The target is lysozyme from Escherichia coli: MKTSAAGRELIKREEGVRFTLYDDATGKSIKRAVNARGNPTIGVGHLVSRNDTSYDGVTLSQERVDQLLEADLADAERAINNNVHVKLSQNQFDALVSLVFNVGPGVKNVKSGIITLKDGRPSTLLRLLNRHDYKGAAEQILAWKYVKGEPILRPRRLREKKLFEAPDA

The starting binder is a nanobody, numbered sequentially along its chain: EVQLVESGGGLVQPGGSLRLSCTASGMLSNIYGMGWYRQAPGNQRELAATINYDGSTDYADSVKGRFTISRDKNTVYLQMNSLKPEDTAVYYCHLVNQYARFGFSEYWGQGTQVTVSS

Predicted structure:
């Protein structure tokens, strides 16, 4: 499956859109990727390598922002398509893409995510979903609300859960 | 081609303090996090402390309140206070580099011995 046009617009609204480099640790604009204290970032949450000078002093067009987003969405879409073995509605798929795009699919020994926990086991959300427990999976969206122990992401998770539970048009 | 150079290990009496440091060099895209793992004889390598790119930290319960991790650019420090014999281990510097949105690589130091004995 692929993210719908409505799903892409939702992700842009949730992530924000920036046409020039910024530091994701401070939220402030930077002229060079090497100057970021955190991660140099551009577009819709697009990670820039610190040694990549191609965005230094550049203002992206909307077309270029959309190209970067399309490429970044492909990774999240692939993670869902390869690991979810039950049918998804478009609303369910778009909600999961938004969630994976924000939280990540996970990497064993590095970080827990929607597909894989740090210990290498699947997330509770993924396990319930693949057992056709769509209601249980929807509740598990809310488990991914914390930043540094605070439930900062809860409002976004609630919007994603609502989308996941929404009937098809 | 990432190199991690550790220093600061040694022998210390119970209740003493040590400060470990680890400097990363070589080609890095973005540092996702740095940290310290430890391995006592006969045990698996276990987390002691991590510090992520956003400054958030995580500590093993056994060291919480006694160990403090901090980072300055490519160098990570572990301040170890109120050391106990149970802290005796080889301490390994750990670095996670992020080369793509969801692409990560891990690097390990060669280890530095910390021995706490009376």
């Amino acid at each position: 499956m692929k993210t719908s046009a409505a799903g892409r617009e939702l992700i842009k609204r949730e992530e924000g859109v920036r046409f020039t480099l910024y530091d994701d640790a401070t939220g402030k604009s930077i002229k060079r990727a090497v100057n970021a204290r955190g991660n140099p970032t551009i577009g819709v949450g697009h990670l820039v390598s610190r040694n990549d000078t191609s965005y230094d002093g550049v203002t992206l067009s909307q077309e270029r922002v959309d190209q970067l987003l399309e490429a970044d969405l492909a990774d999240a879409e692939r993670a869902i398509n390869n690991n979810v073995h039950v049918k998804l509605s478009q609303n369910q798929f778009d909600a999961l893409v938004s969630l994976v795009f924000n939280v990540g699919p996970g990497v064993k020994n590095v970080k827990s995510g929607i597909i894989t926990l740090k210990d290498g086991r699947p997330s509770t959300l993924l396990r319930l979903l693949n057992r056709h427990d769509y209601k249980g999976a929807a509740e598990q969206i809310l488990a991914w609300k914390y930043v540094k122990g605070e439930p900062i992401l809860r409002p976004r998770r609630l919007r994603e859960k609502k989308l996941f539970e929404a009937p098809d048009a | 081609e990432v190199q991690l150079v550790e220093s600061g290990g040694g022998l210390v009496q119970p209740g003493g303090s040590l400060r470990l440091s680890c400097t990363a060099s070589g080609m890095l895209s973005n540092i996702y996090g740095m940290g310290w793992y430890r391995q006592a004889p006969g045990n698996q390598r276990e987390l002691a402390a991590t510090i992520n790119y956003d400054g958030s930290t995580d500590y093993a319960d056994s060291v919480k309140g006694r160990f403090t991790i901090s980072r300055d650019k490519n160098t990570v420090y572990l301040q170890m206070n109120s050391l106990k014999p149970e802290d005796t281990a080889v301490y390994y510097c750990h670095l996670v580099n992020q080369y793509a949105r969801f692409g990560f690589s891990e690097y390990w130091g060669q280890g530095t011995q910390v021995t706490v004995s009376s």

Every structure and binding effect described here is computed rather than measured.

The first mutant is N30Q+S56P. In the binder's CDR1, Asn30 hydrogen-bonds to the backbone of target Val48 and Arg50, while Ser56 in CDR2 only grazes target Lys148. The pair is predicted to disfavor binding, so the starting design remains the baseline. No reliable pose emerges. Glutamine may overreach the backbone sites, or proline may distort CDR2.

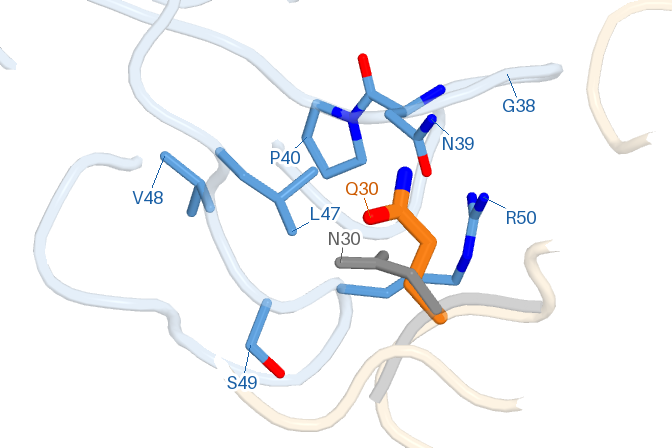
N30Q laid onto the earlier pose near target Val48 and Arg50, with the old side chain gray, the new one orange and target residues blue. Dashes in these pictures mark polar contacts in a single prediction; the text follows the consensus of the predictions, so the two can differ.

R101Y replaces a CDR3 arginine that hydrogen-bonds to the backbone of target Gly45 and Phe101 and lies against target Asp72 and Phe101. As far as predicted binding goes, it is strongly detrimental. The model cannot place this mutant with confidence, probably because a rigid, neutral ring cannot reproduce arginine's spread of hydrogen-bond donors.

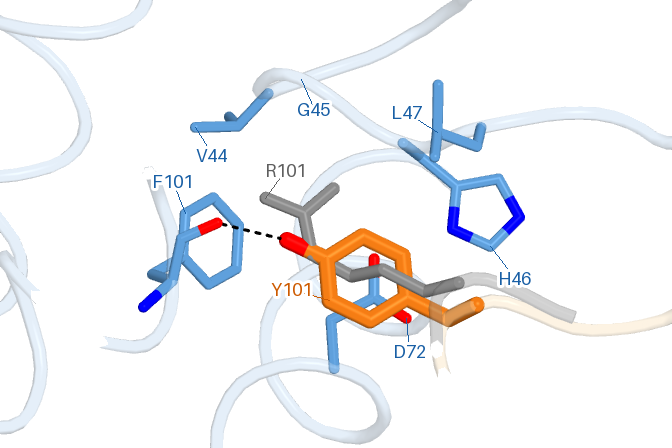
R101Y beside target Gly45, Asp72 and Phe101.

In S29H+F102M, the binder's Ser29 (CDR1) starts with a backbone-to-backbone hydrogen bond to target Arg50, and its Phe102 (CDR3) rests on target Asp75, Gly104 and Pro105. Under this variant, interaction with the target is expected to be disfavored. The pose is uncertain. Flexible methionine may substitute poorly for a flat ring, though the histidine could also contribute.

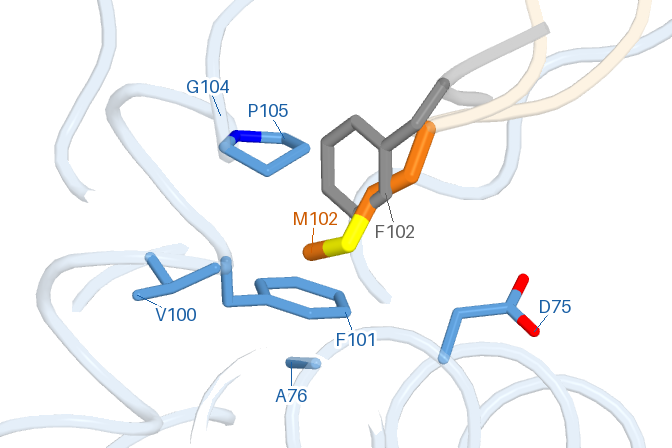
F102M near target Asp75, Gly104 and Pro105.

F104G removes a CDR3 ring that sits against target Val107, Val110 and Lys111. Predicted affinity goes down sharply, and no dependable pose is found. Glycine likely leaves the valines uncovered and loosens the loop.

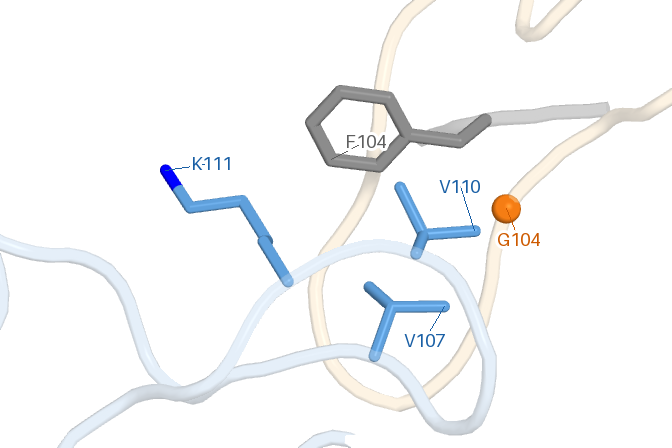
F104G laid onto the earlier pose, by target Val107, Val110 and Lys111.

E106Q alters a CDR3 glutamate that leans on target Val110. This mutant outperforms the baseline in the prediction and takes its place. Gln106 keeps that contact and adds a hydrogen bond to the backbone of target Lys108, plausibly because an amide can donate a hydrogen bond where a carboxylate cannot. Elsewhere, binder Arg101 gains a salt bridge with target Glu15, while binder Ser29, Tyr32 and Asp54 lose their contacts with target Arg50, Lys111 and Lys148, respectively.

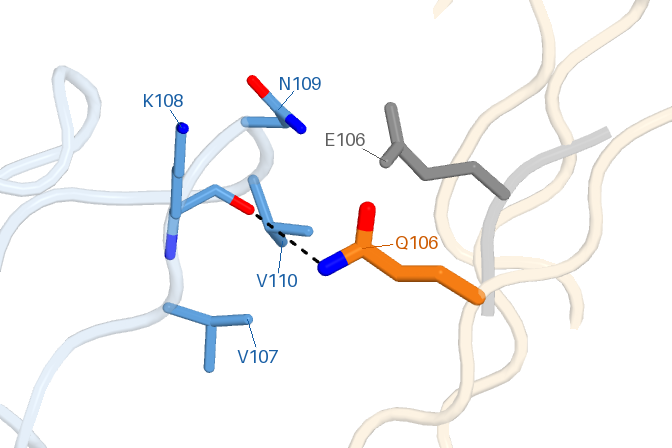
E106Q alongside target Lys108 and Val110.

F104Y adds a hydroxyl to the binder ring lying on target Val107, Val110 and Lys111. The mutation has a neutral influence on predicted binding, and the baseline is unchanged. Tyrosine touches the same residues, suggesting that the ring matters and the hydroxyl is merely tolerated.

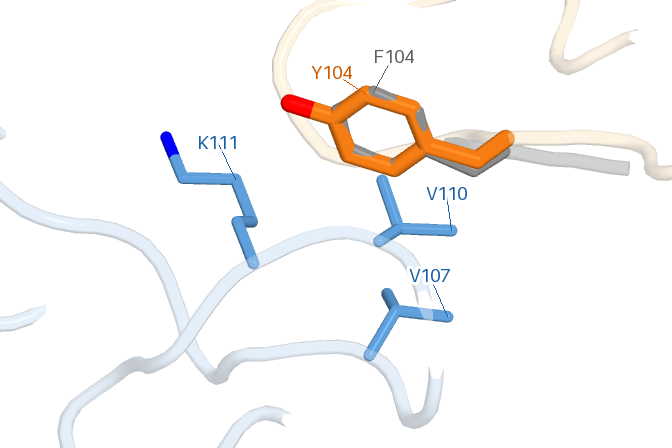
F104Y with target Val107, Val110 and Lys111.

D54F changes a CDR2 aspartate that now has no stable contact with the target. For modelled binding it is beneficial, and it joins E106Q in the baseline. Phe54 settles against target Ala25. The gain probably comes from covering that small nonpolar side chain, and perhaps from removing a negative charge near target Asp24.

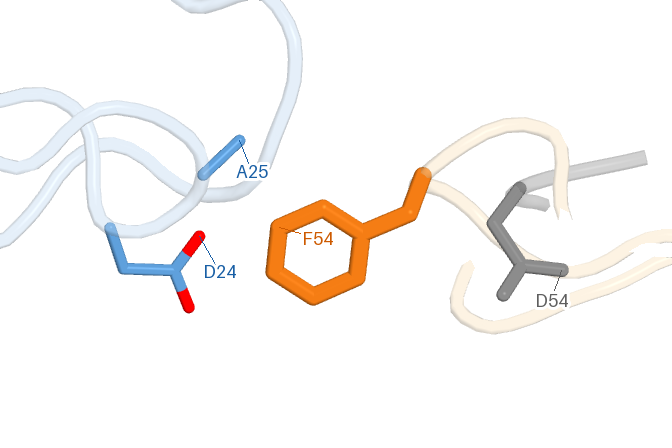
D54F next to target Asp24 and Ala25.

Y32Q+Y53R exchanges the binder's Tyr32 (CDR1), which contacts target Val110, and Tyr53 (CDR2), which contacts target Gly38. Interaction with the target is predicted to be heavily disfavored. Arg53 forms a salt bridge with target Asp24 and hydrogen-bonds to target Asn39, but Gln32 leaves Val110 and just brushes Asn39. The new polar contacts apparently cannot repay the lost aromatic packing, although neither mutation can be blamed individually.

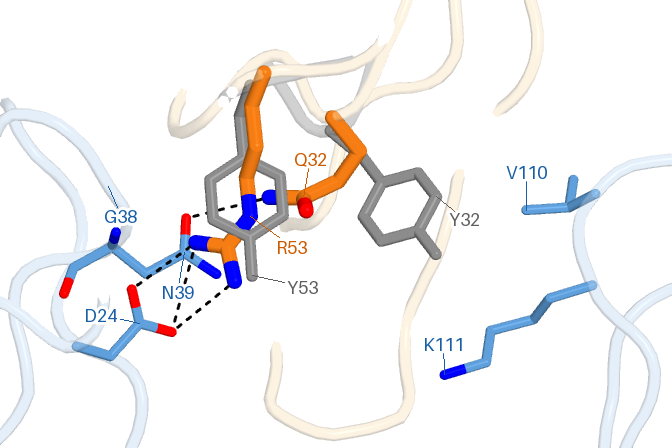
Y32Q+Y53R with target Asp24, Gly38, Asn39 and Val110.

N30I+F102T alters binder Asn30, which bonds to the backbone of target Val48 and Arg50 and touches Ser49, and binder Phe102, now resting on target Phe101, Gly104 and Pro105. Computed affinity falls steeply, and the binder's placement becomes unreliable. Isoleucine has no side-chain hydrogen bonds to offer and threonine covers less surface than a ring, so either could be responsible.

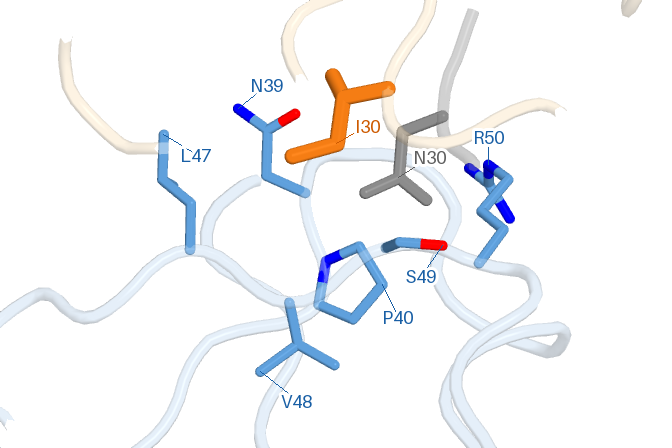
N30I near target Val48, Ser49 and Arg50.

N30Q+F102N revisits the same binder residues, the asparagine holding the target's Val48 to Arg50 stretch and the ring against its Gly104 and Pro105. The mutant is predicted to underperform the baseline by a wide margin. Again there is no trustworthy pose. Position 30 keeps an amide, but its extra length may misplace it, and a small polar residue at 102 seems ill suited to a largely nonpolar patch.

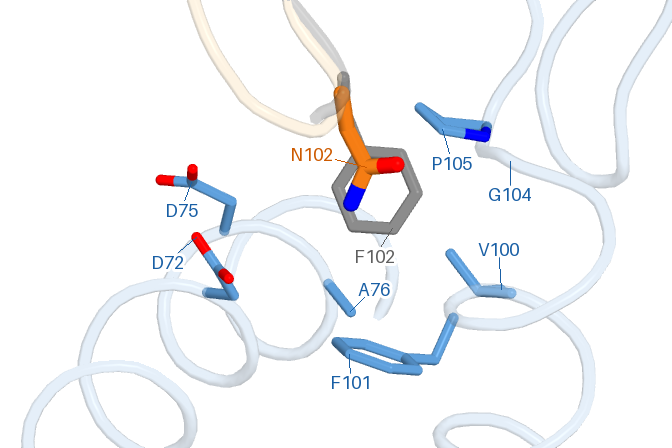
F102N laid onto the earlier pose, near target Phe101, Gly104 and Pro105.

F102V changes only that binder ring, the one contacting target Phe101, Gly104 and Pro105. In the model it strongly disfavors binding, and no convincing pose results. Nonpolar character alone is evidently insufficient. A broad, flat side chain seems necessary, which also fits the mutants carrying methionine, threonine or asparagine here.

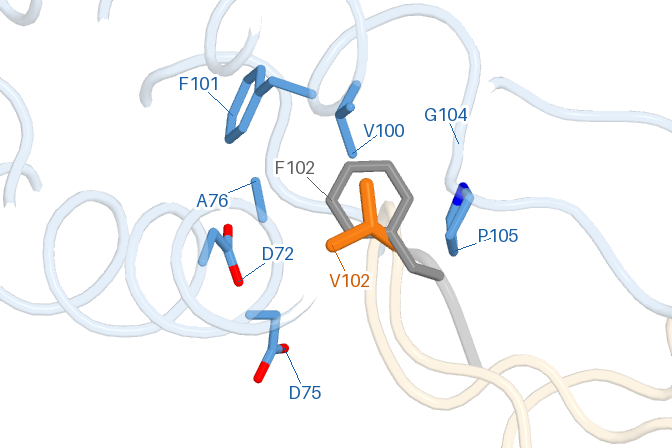
F102V near target Phe101, Gly104 and Pro105.

V96A+F104Y pairs CDR3 mutations: binder Val96 touches target Val110, and binder Phe104 covers target Val107, Val110 and Lys111. As far as predicted binding goes, the combination is beneficial, and both mutations enter the baseline. Ala96 still reaches Val110, while Tyr104 keeps the valines but leaves Lys111, which binder Tyr32 picks up. Binder Thr50 and Tyr53 gain hydrogen bonds to target Lys118 and Asn39, respectively. Since F104Y was neutral on an earlier baseline, the smaller residue at 96 may let the binder seat more closely, but V96A is not tested alone.

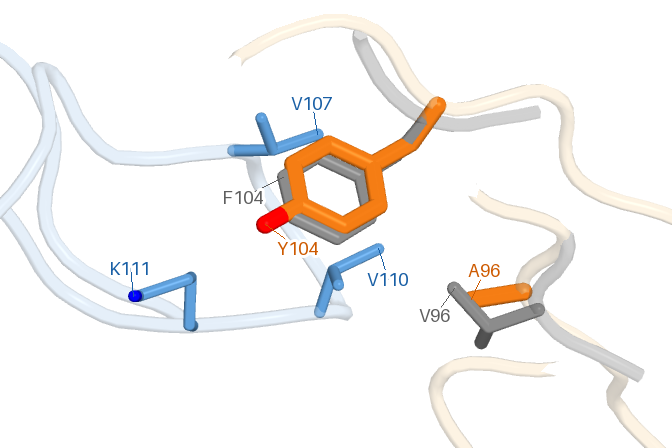
V96A+F104Y around target Val107, Val110 and Lys111.

R101G deletes the binder side chain that pairs with target Glu15, bonds to the backbone of target Gly45 and Phe101, and lies against target Asp72. Under this variant, the modelled interaction is severely disfavored, with no well-defined pose. Together with R101Y, this suggests that the site needs arginine's reach, charge and donors, which bulk alone cannot replace.

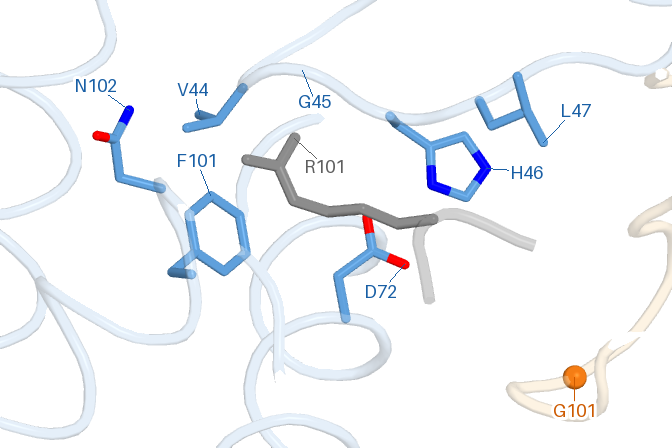
R101G laid onto the earlier pose, by target Gly45, Asp72 and Phe101.

L28F enlarges a CDR1 leucine whose backbone hydrogen-bonds to target Asn51. Predicted affinity stays about the same, and the mutation is not kept. Phe28 makes only glancing contact with Asn51, so the side chain here probably contributes little.

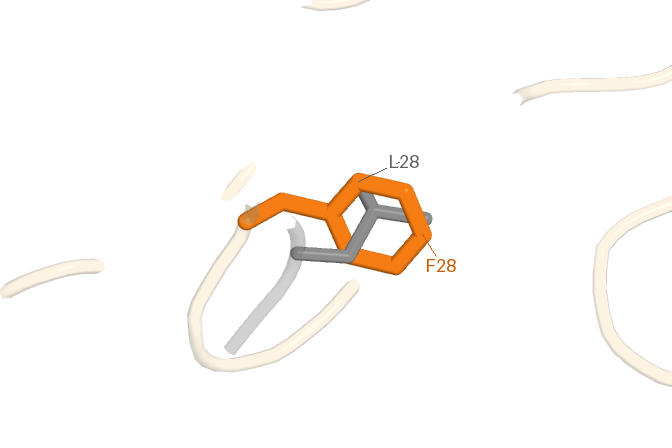
L28F, with no target residue close enough to be drawn.

Y99T shrinks a CDR3 tyrosine that only skims target Leu47. The mutant is computed to perform much like the baseline, which stands. Thr99 skims Leu47 too, suggesting a peripheral position. Binder Ser29 gains a backbone hydrogen bond with target Arg50 and binder Arg101 lies against target Gly45, while binder Leu28 loses its bond to target Asn51.

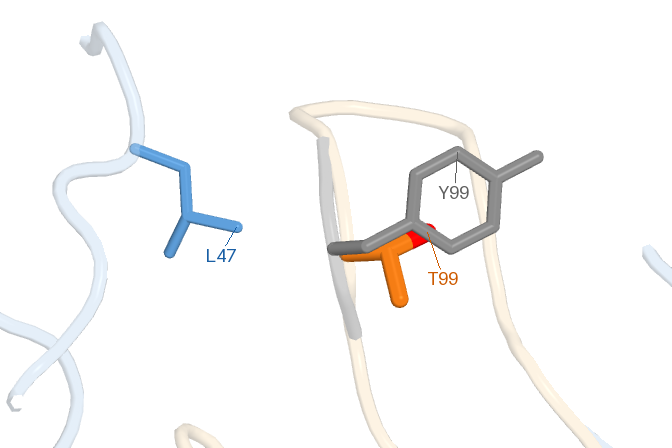
Y99T beside target Leu47.

S29H+A100S changes lightly engaged binder residues: Ser29 brushes target Ser49, Arg50 and Asn51, and Ala100 in CDR3 brushes target Leu47. The pair is predicted to disfavor binding and is dropped. His29 hydrogen-bonds to Asn51 as binder Leu28 loses its own bond there, Ser100 remains marginal, and binder Phe102 adds contact with target Asp75. These shifts do not clearly explain the decline.

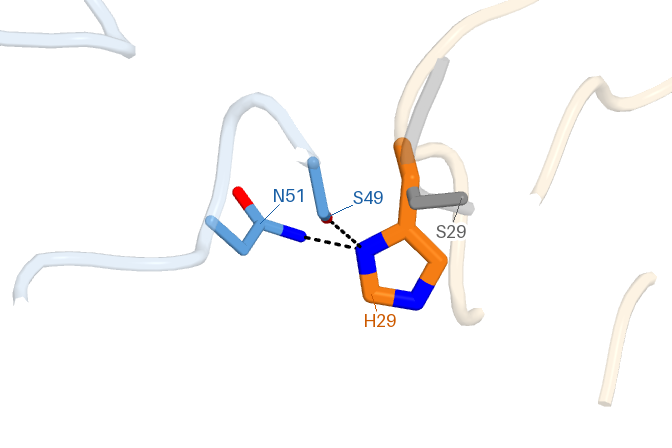
S29H near target Ser49 and Asn51.

The best design is D54F+V96A+F104Y+E106Q, predicted to bind far better than the start and modelled with a confident interface: EVQLVESGGGLVQPGGSLRLSCTASGMLSNIYGMGWYRQAPGNQRELAATINYFGSTDYADSVKGRFTISRDKNTVYLQMNSLKPEDTAVYYCHLANQYARFGYSQYWGQGTQVTVSS

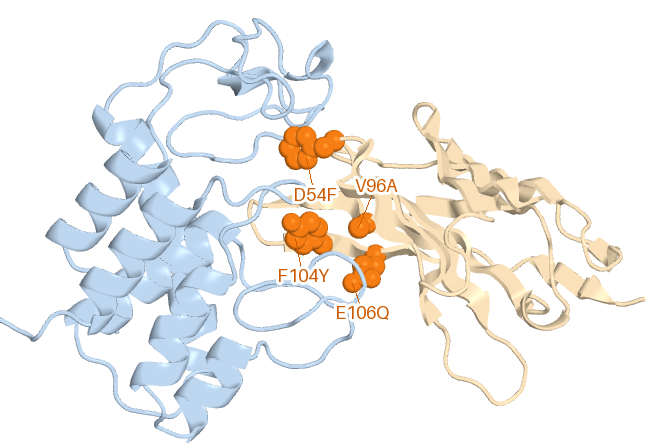
The final complex, with the target pale blue, the binder pale orange and the mutated side chains as orange spheres.

Against this target, the predictions favor a binder anchored by CDR3. They call for arginine at binder position 101 to engage target Glu15 and nearby backbone, phenylalanine at 102 against target Gly104 and Pro105, and either phenylalanine or tyrosine at 104 over target Val107 and Val110. They also favor a neutral amide at 106 to reach the backbone of target Lys108, a nonpolar ring at 54 against target Ala25 and, alongside Tyr104, alanine at 96.

The binder's Asn30, Tyr32 and Tyr53 look worth keeping, though they are only ever changed in pairs of mutations. Its positions 28 and 99 tolerate the substitutions tried. The predictions argue against replacing Arg101, giving up the rings at 102 or 104, or restoring acidic residues at 54 and 106, and they caution that a new salt bridge or hydrogen bond need not improve the design as a whole.